The target is a DUF2017 domain-containing protein from Actinomycetes, possibly a single domain of it.

Target sequence: MGLAISVGPGEYEEEFDELSAGLKELGVEWSAPTVRGDLSGRAAHMSFGYSTVHFLRRAYALTKAGRPVTPVSTIPDMEQDSDVVAEEAEMFESHLLCHSDSDGYYVPVDFETPEVVDDQFVGSSQRLLVELRFCAAALGIALAEDGTLSDAEAERINALETPYPFEWLAWLALHEACLMSIESGHAIVFN

Starting minibinder sequence: SRLEAKLRLAAKQLVSIFKHQYVYQNGVDEDDEEAYKKVIIELYEQLKKMGSPLAPYVLELLQ

Every structure and outcome here comes from computation, and none from measurement.

Problem: Binder L9 rests against target V116, D119, Q120 and F121, while binder V39 touches target M78. What does L9D+V39H do?

Solution: The pair is predicted to impair binding severely and is dropped. The variant cannot be placed reliably on the target. Burying aspartate beside valine and phenylalanine is a plausible cost, but the two substitutions cannot be judged separately.

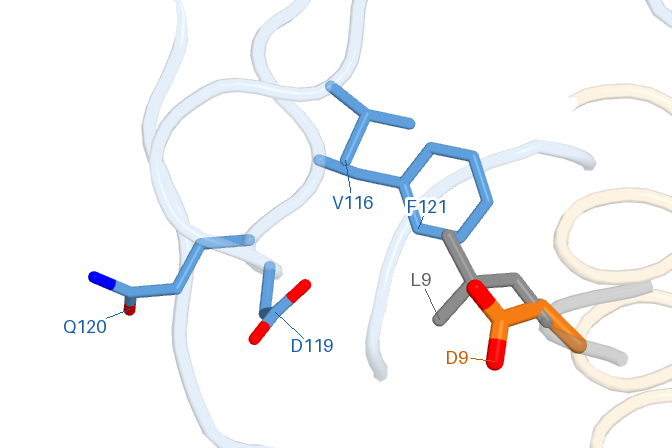
L9D beside V116, D119, Q120 and F121, with the old side chain gray, the new one orange and target residues blue. Only one of the repeated predictions is pictured each time, with dashes for its possible hydrogen bonds; the text counts only contacts that most of the models share.

Problem: Binder L14 lies against target V85 and A86. How does L14I fare?

Solution: Predicted binding is essentially unchanged, so leucine stays. Isoleucine reaches the same residues, suggesting that this nonpolar patch accepts either shape.

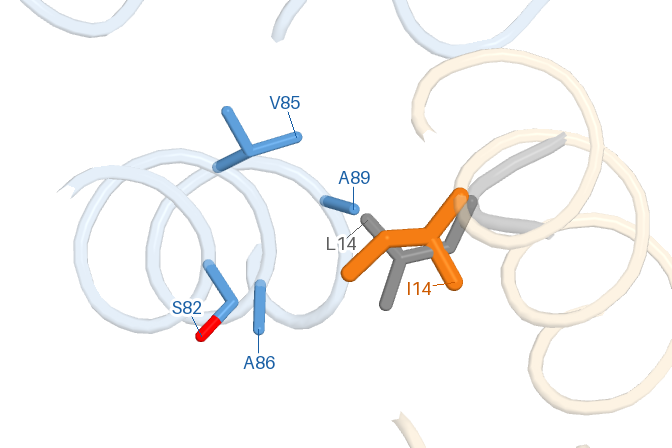
L14I with target S82, V85, A86 and A89.

Problem: What happens when L9Y puts a ring into leucine's place among target V116, D119, Q120 and F121?

Solution: This variant is predicted to weaken binding and is set aside. Tyrosine keeps only F121, while binder K6 loses target V116 and binder L7 and A10 lose target F92. The ring probably fits poorly and displaces this end of the first helix.

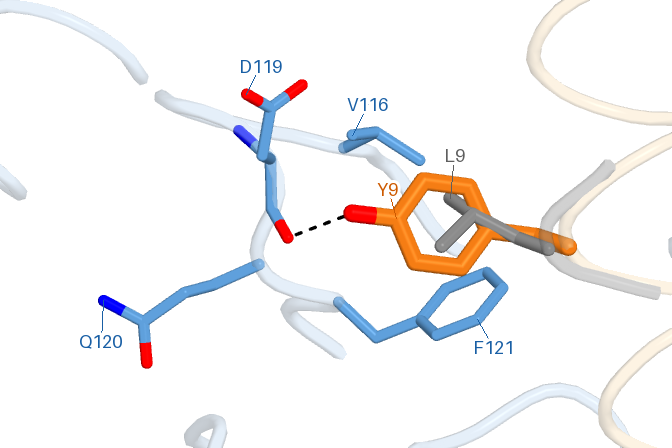
L9Y with target V116, D119, Q120 and F121.

Problem: Binder Q13 touches target H99 and S100 and hydrogen-bonds to the H99 backbone. What is the effect of Q13E?

Solution: Q13E is predicted to improve binding and enters the working design. Glutamate still touches H99 and S100, forms a salt bridge with target R57 and hydrogen-bonds to the backbone of target D101. The salt bridge likely outweighs repulsion from D101's negative charge.

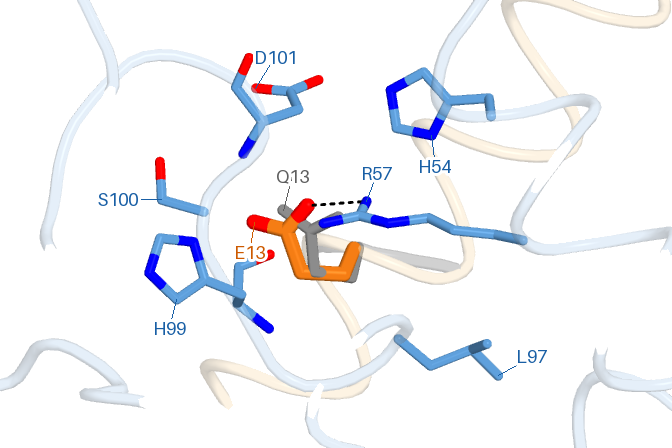
Q13E with target residues including R57, H99, S100 and D101.

Problem: In the second helix, binder M50 leans on target D83 and E87. Does M50E matter?

Solution: The computed effect is about neutral, and methionine is retained. Glutamate only grazes D83. The position may be exposed enough for the new charge to stay in water, away from the target's acids.

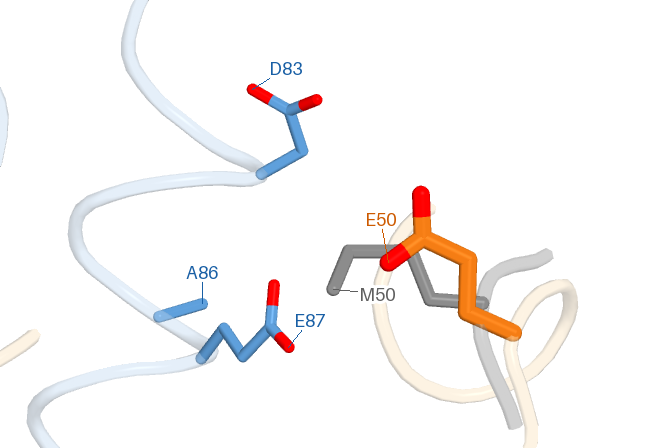
M50E with target D83, A86 and E87.

Problem: Binder S16 hydrogen-bonds to target H54 and D101. What follows from S16A?

Solution: Binding is predicted to strengthen greatly, and A16 joins E13 in the working design. Alanine makes only faint contact with either residue, so the contacts do not explain the gain. Perhaps it stabilizes the helix, or serine's hydrogen bonds did not repay the cost of removing its hydroxyl from water.

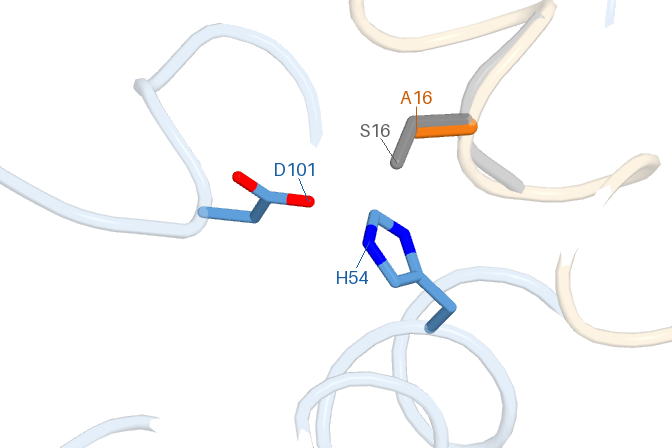
S16A with target H54 and D101.

Problem: From a loop, binder S52 hydrogen-bonds to target E90. How does S52H compare?

Solution: It is computed to be unfavorable, so serine remains. Histidine touches target A86 and E90 and bonds to the A86 backbone, but the hydrogen bond to E90 is gone. A small hydroxyl may suit this spot better than a ring.

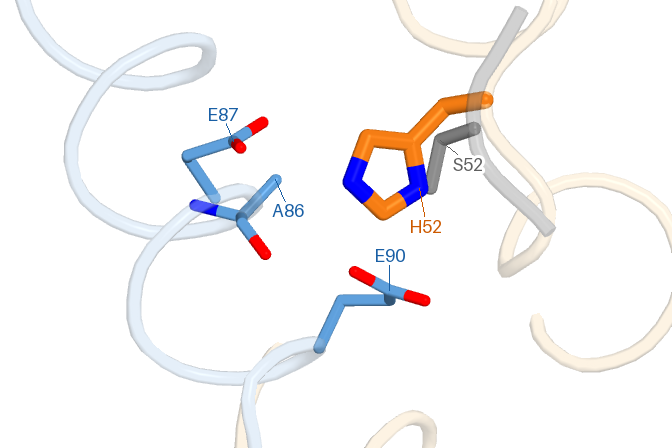
S52H with target A86, E87 and E90.

Problem: Binder K6 lies along target F92 and V116. What does K6F do there?

Solution: K6F is predicted to weaken binding sharply and is discarded. No dependable bound arrangement emerges, so the reason is uncertain. Lysine's flexible chain may cover these nonpolar residues in a way that a rigid ring cannot.

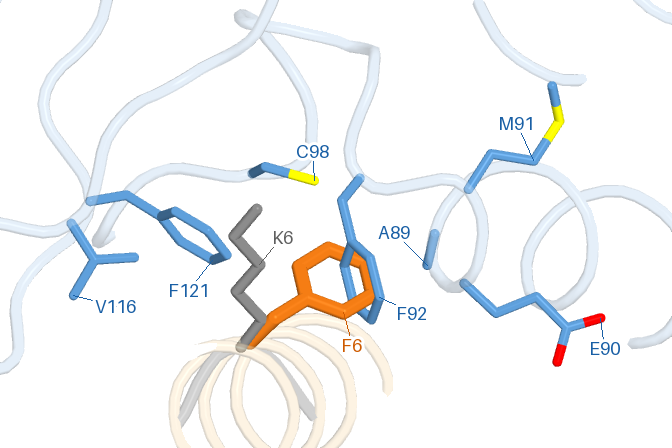
K6F laid onto the earlier design's pose, with target residues including E90, F92, V116 and F121.

Problem: Binder Y24 sits against target F55, V72 and F166. What is the result of Y24E?

Solution: The substitution is computed to be strongly unfavorable, and tyrosine stays. Glutamate touches only F55, probably leaving a hydrophobic patch poorly covered while bringing a charge near it.

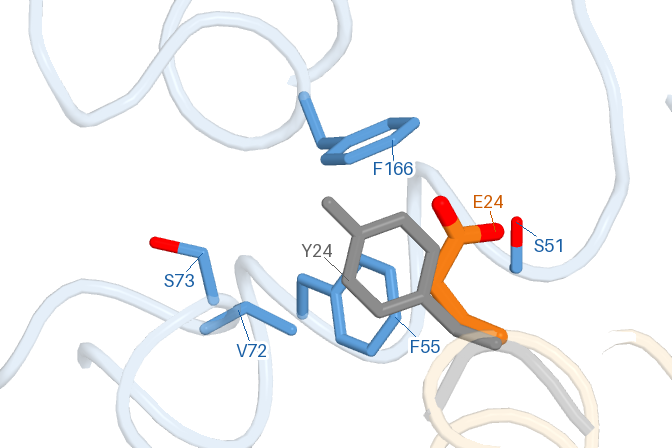
Y24E with target S51, F55, V72, S73 and F166.

Problem: And what about Y24R, with the opposite charge facing the same F55, V72 and F166?

Solution: Arginine is also predicted to impair binding, though less severely, and is not kept. It too retains only F55. Since both charges lose V72 and F166, tyrosine's broad aromatic surface is the likely asset.

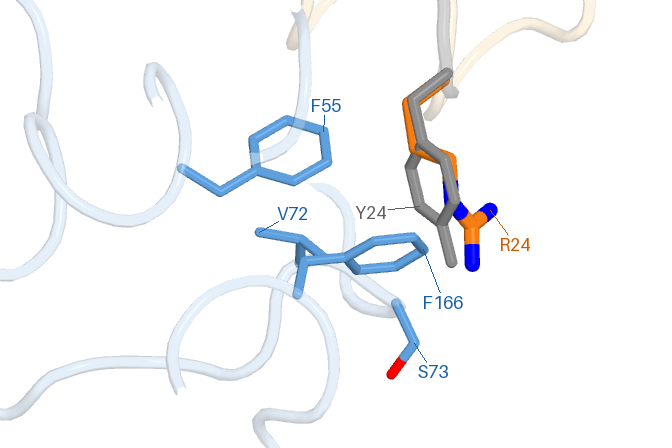
Y24R with target F55, V72, S73 and F166.

Problem: Binder L9 contacts target V116, D119, Q120 and F121, and binder I17 contacts target H54, R57 and V85. How does L9T+I17N fare?

Solution: Together they are predicted to weaken binding, leaving the working design as it was. Threonine keeps only Q120 and F121. Asparagine loses V85 and hydrogen-bonds to R57, while binder E13 loses its salt bridge to that arginine. Reduced nonpolar packing or the lost bridge could be responsible, and neither substitution can be singled out.

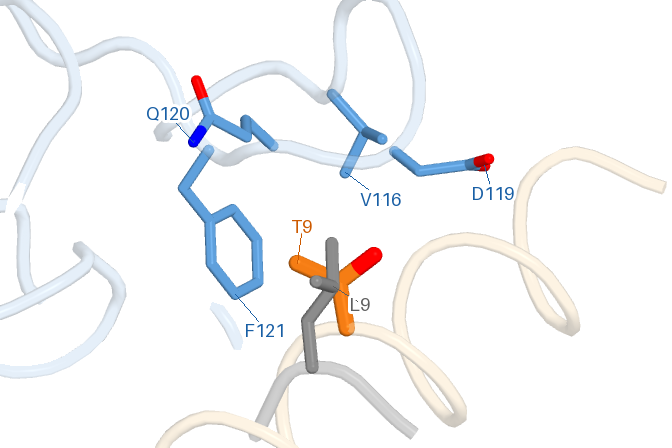
L9T with target V116, D119, Q120 and F121.

Problem: Binder I17 meets target H54, R57 and V85, and binder Q21 now touches target I75. What does I17V+Q21I bring?

Solution: This pair is predicted to improve binding, and both substitutions are carried forward. Valine keeps H54 and R57 but gives up V85, while isoleucine trades I75 for target F55 and M78. Elsewhere, binder Q25 gains target D77 and binder L54 gains target A89. Closer hydrophobic packing is a reasonable explanation, although the credit cannot be divided.

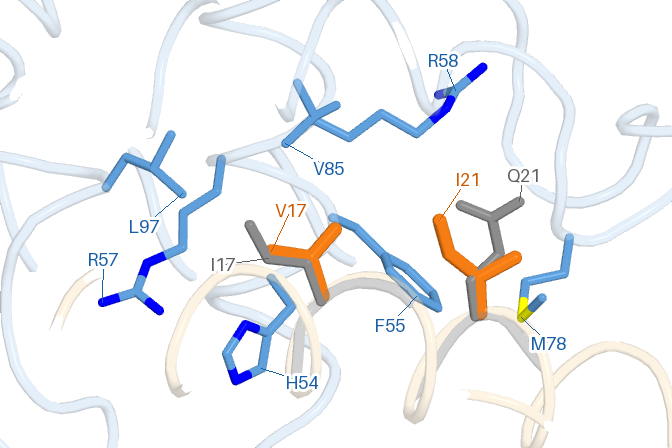
I17V+Q21I with target residues including H54, F55, R57, M78 and V85.

Problem: Binder A5 only brushes target D119. What comes of A5K?

Solution: Predicted binding hardly moves, and alanine is kept. Lysine does form a salt bridge with D119, but an ion pair at the rim may gain little over contact with water.

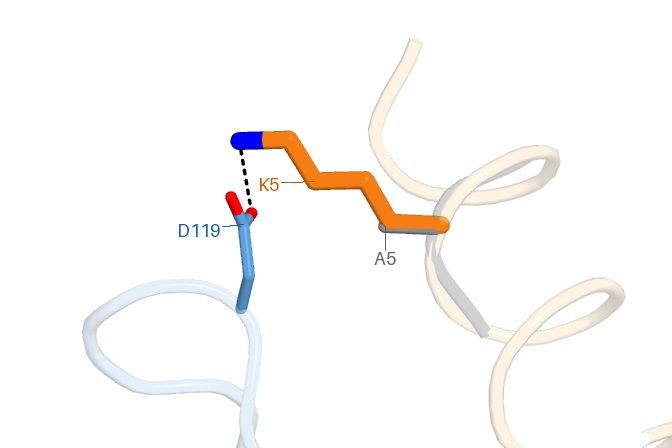
A5K with target D119.

Problem: Binder E13 pairs with target R57, touches H99 and S100, and bonds to the D101 backbone. How does E13N compare?

Solution: E13N is computed to be unfavorable, so glutamate stays. Asparagine touches target H54 and hydrogen-bonds to R57 and the backbones of target L97 and H99. These neutral bonds apparently cannot replace the salt bridge, consistent with glutamate's earlier advantage over glutamine.

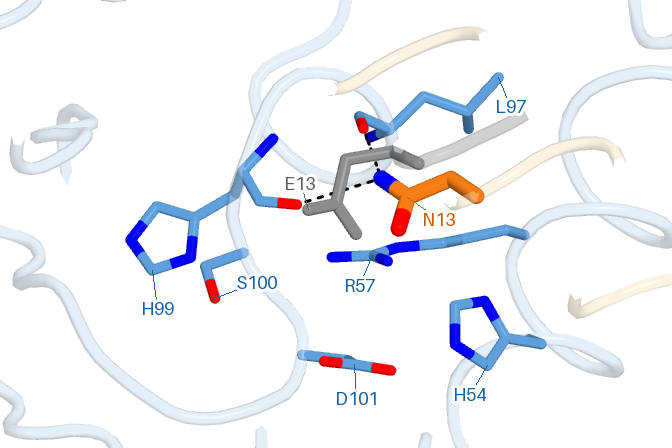
E13N with target residues including H54, R57, L97 and H99.

Problem: Binder L14 still touches target V85 and A86. What does L14M change?

Solution: The variant is predicted to bind about as well as the working design, which keeps leucine. Methionine holds A86 and loses V85, with small rearrangements elsewhere. As with isoleucine, a similarly sized nonpolar side chain seems sufficient.

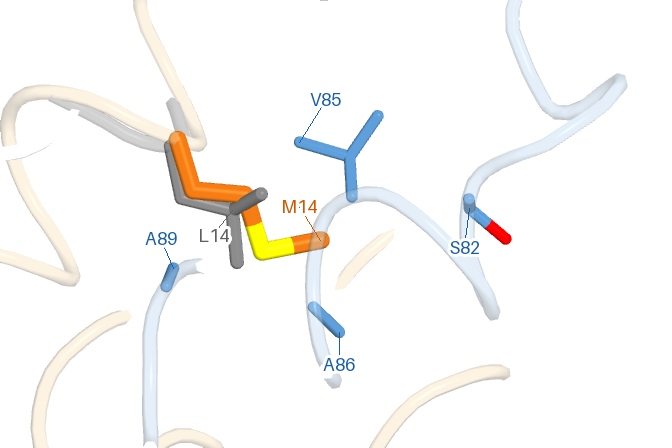
L14M with target S82, V85, A86 and A89.

Problem: Binder F18 nestles among target M78, D81, S82 and V85. What happens with F18L?

Solution: A large loss of binding is predicted, and phenylalanine is retained. Leucine reaches only M78, and the binder's salt bridges from E13 to target R57 and from R2 to target E115 disappear. The ring probably anchors the whole helix, which shifts when a smaller side chain takes its place.

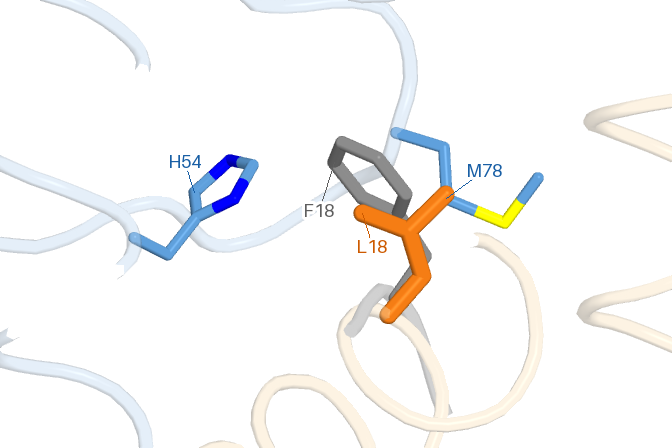
F18L with target H54 and M78, showing the old binder laid onto the new pose.

The best design carries Q13E+S16A+I17V+Q21I. It is predicted to bind far more strongly than the starting design, with a confidently modelled interface.

Final sequence: SRLEAKLRLAAKELVAVFKHIYVYQNGVDEDDEEAYKKVIIELYEQLKKMGSPLAPYVLELLQ

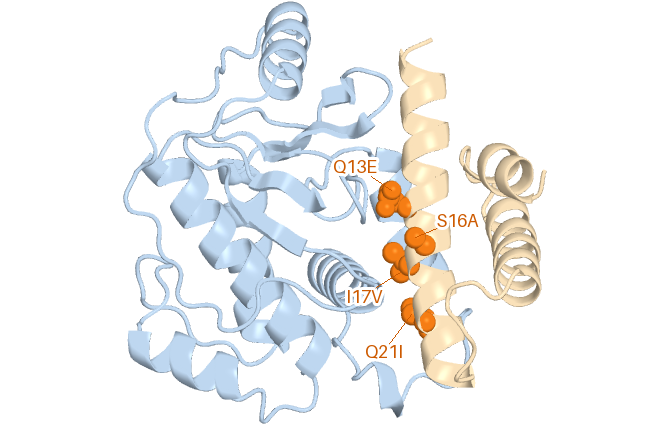
The final complex, with the target pale blue, the binder pale orange and side chains that differ from the start as orange spheres.

Against this target, the predictions favor a binder whose first helix carries most of the interface with closely fitted side chains. They favor leucine at binder position 9 against target V116 and F121, phenylalanine at 18 against target M78 and V85, and tyrosine at 24 against target F55, V72 and F166. Between these anchors, they favor glutamate at 13 to pair with target R57, alanine at 16, and valine at 17 together with isoleucine at 21. Lysine at 6 and serine at 52, facing target F92 and E90 respectively, are worth keeping. Position 14 accepts several medium nonpolar residues, while lysine at 5 and glutamate at 50 make little difference.

The predictions argue against rings at binder positions 6, 9 and 52, a neutral amide at 13, a smaller side chain at 18 and either charge at 24. Polar residues at 9 also look risky, though they appear only in paired substitutions. An extra hydrogen bond or salt bridge does not by itself ensure better predicted binding.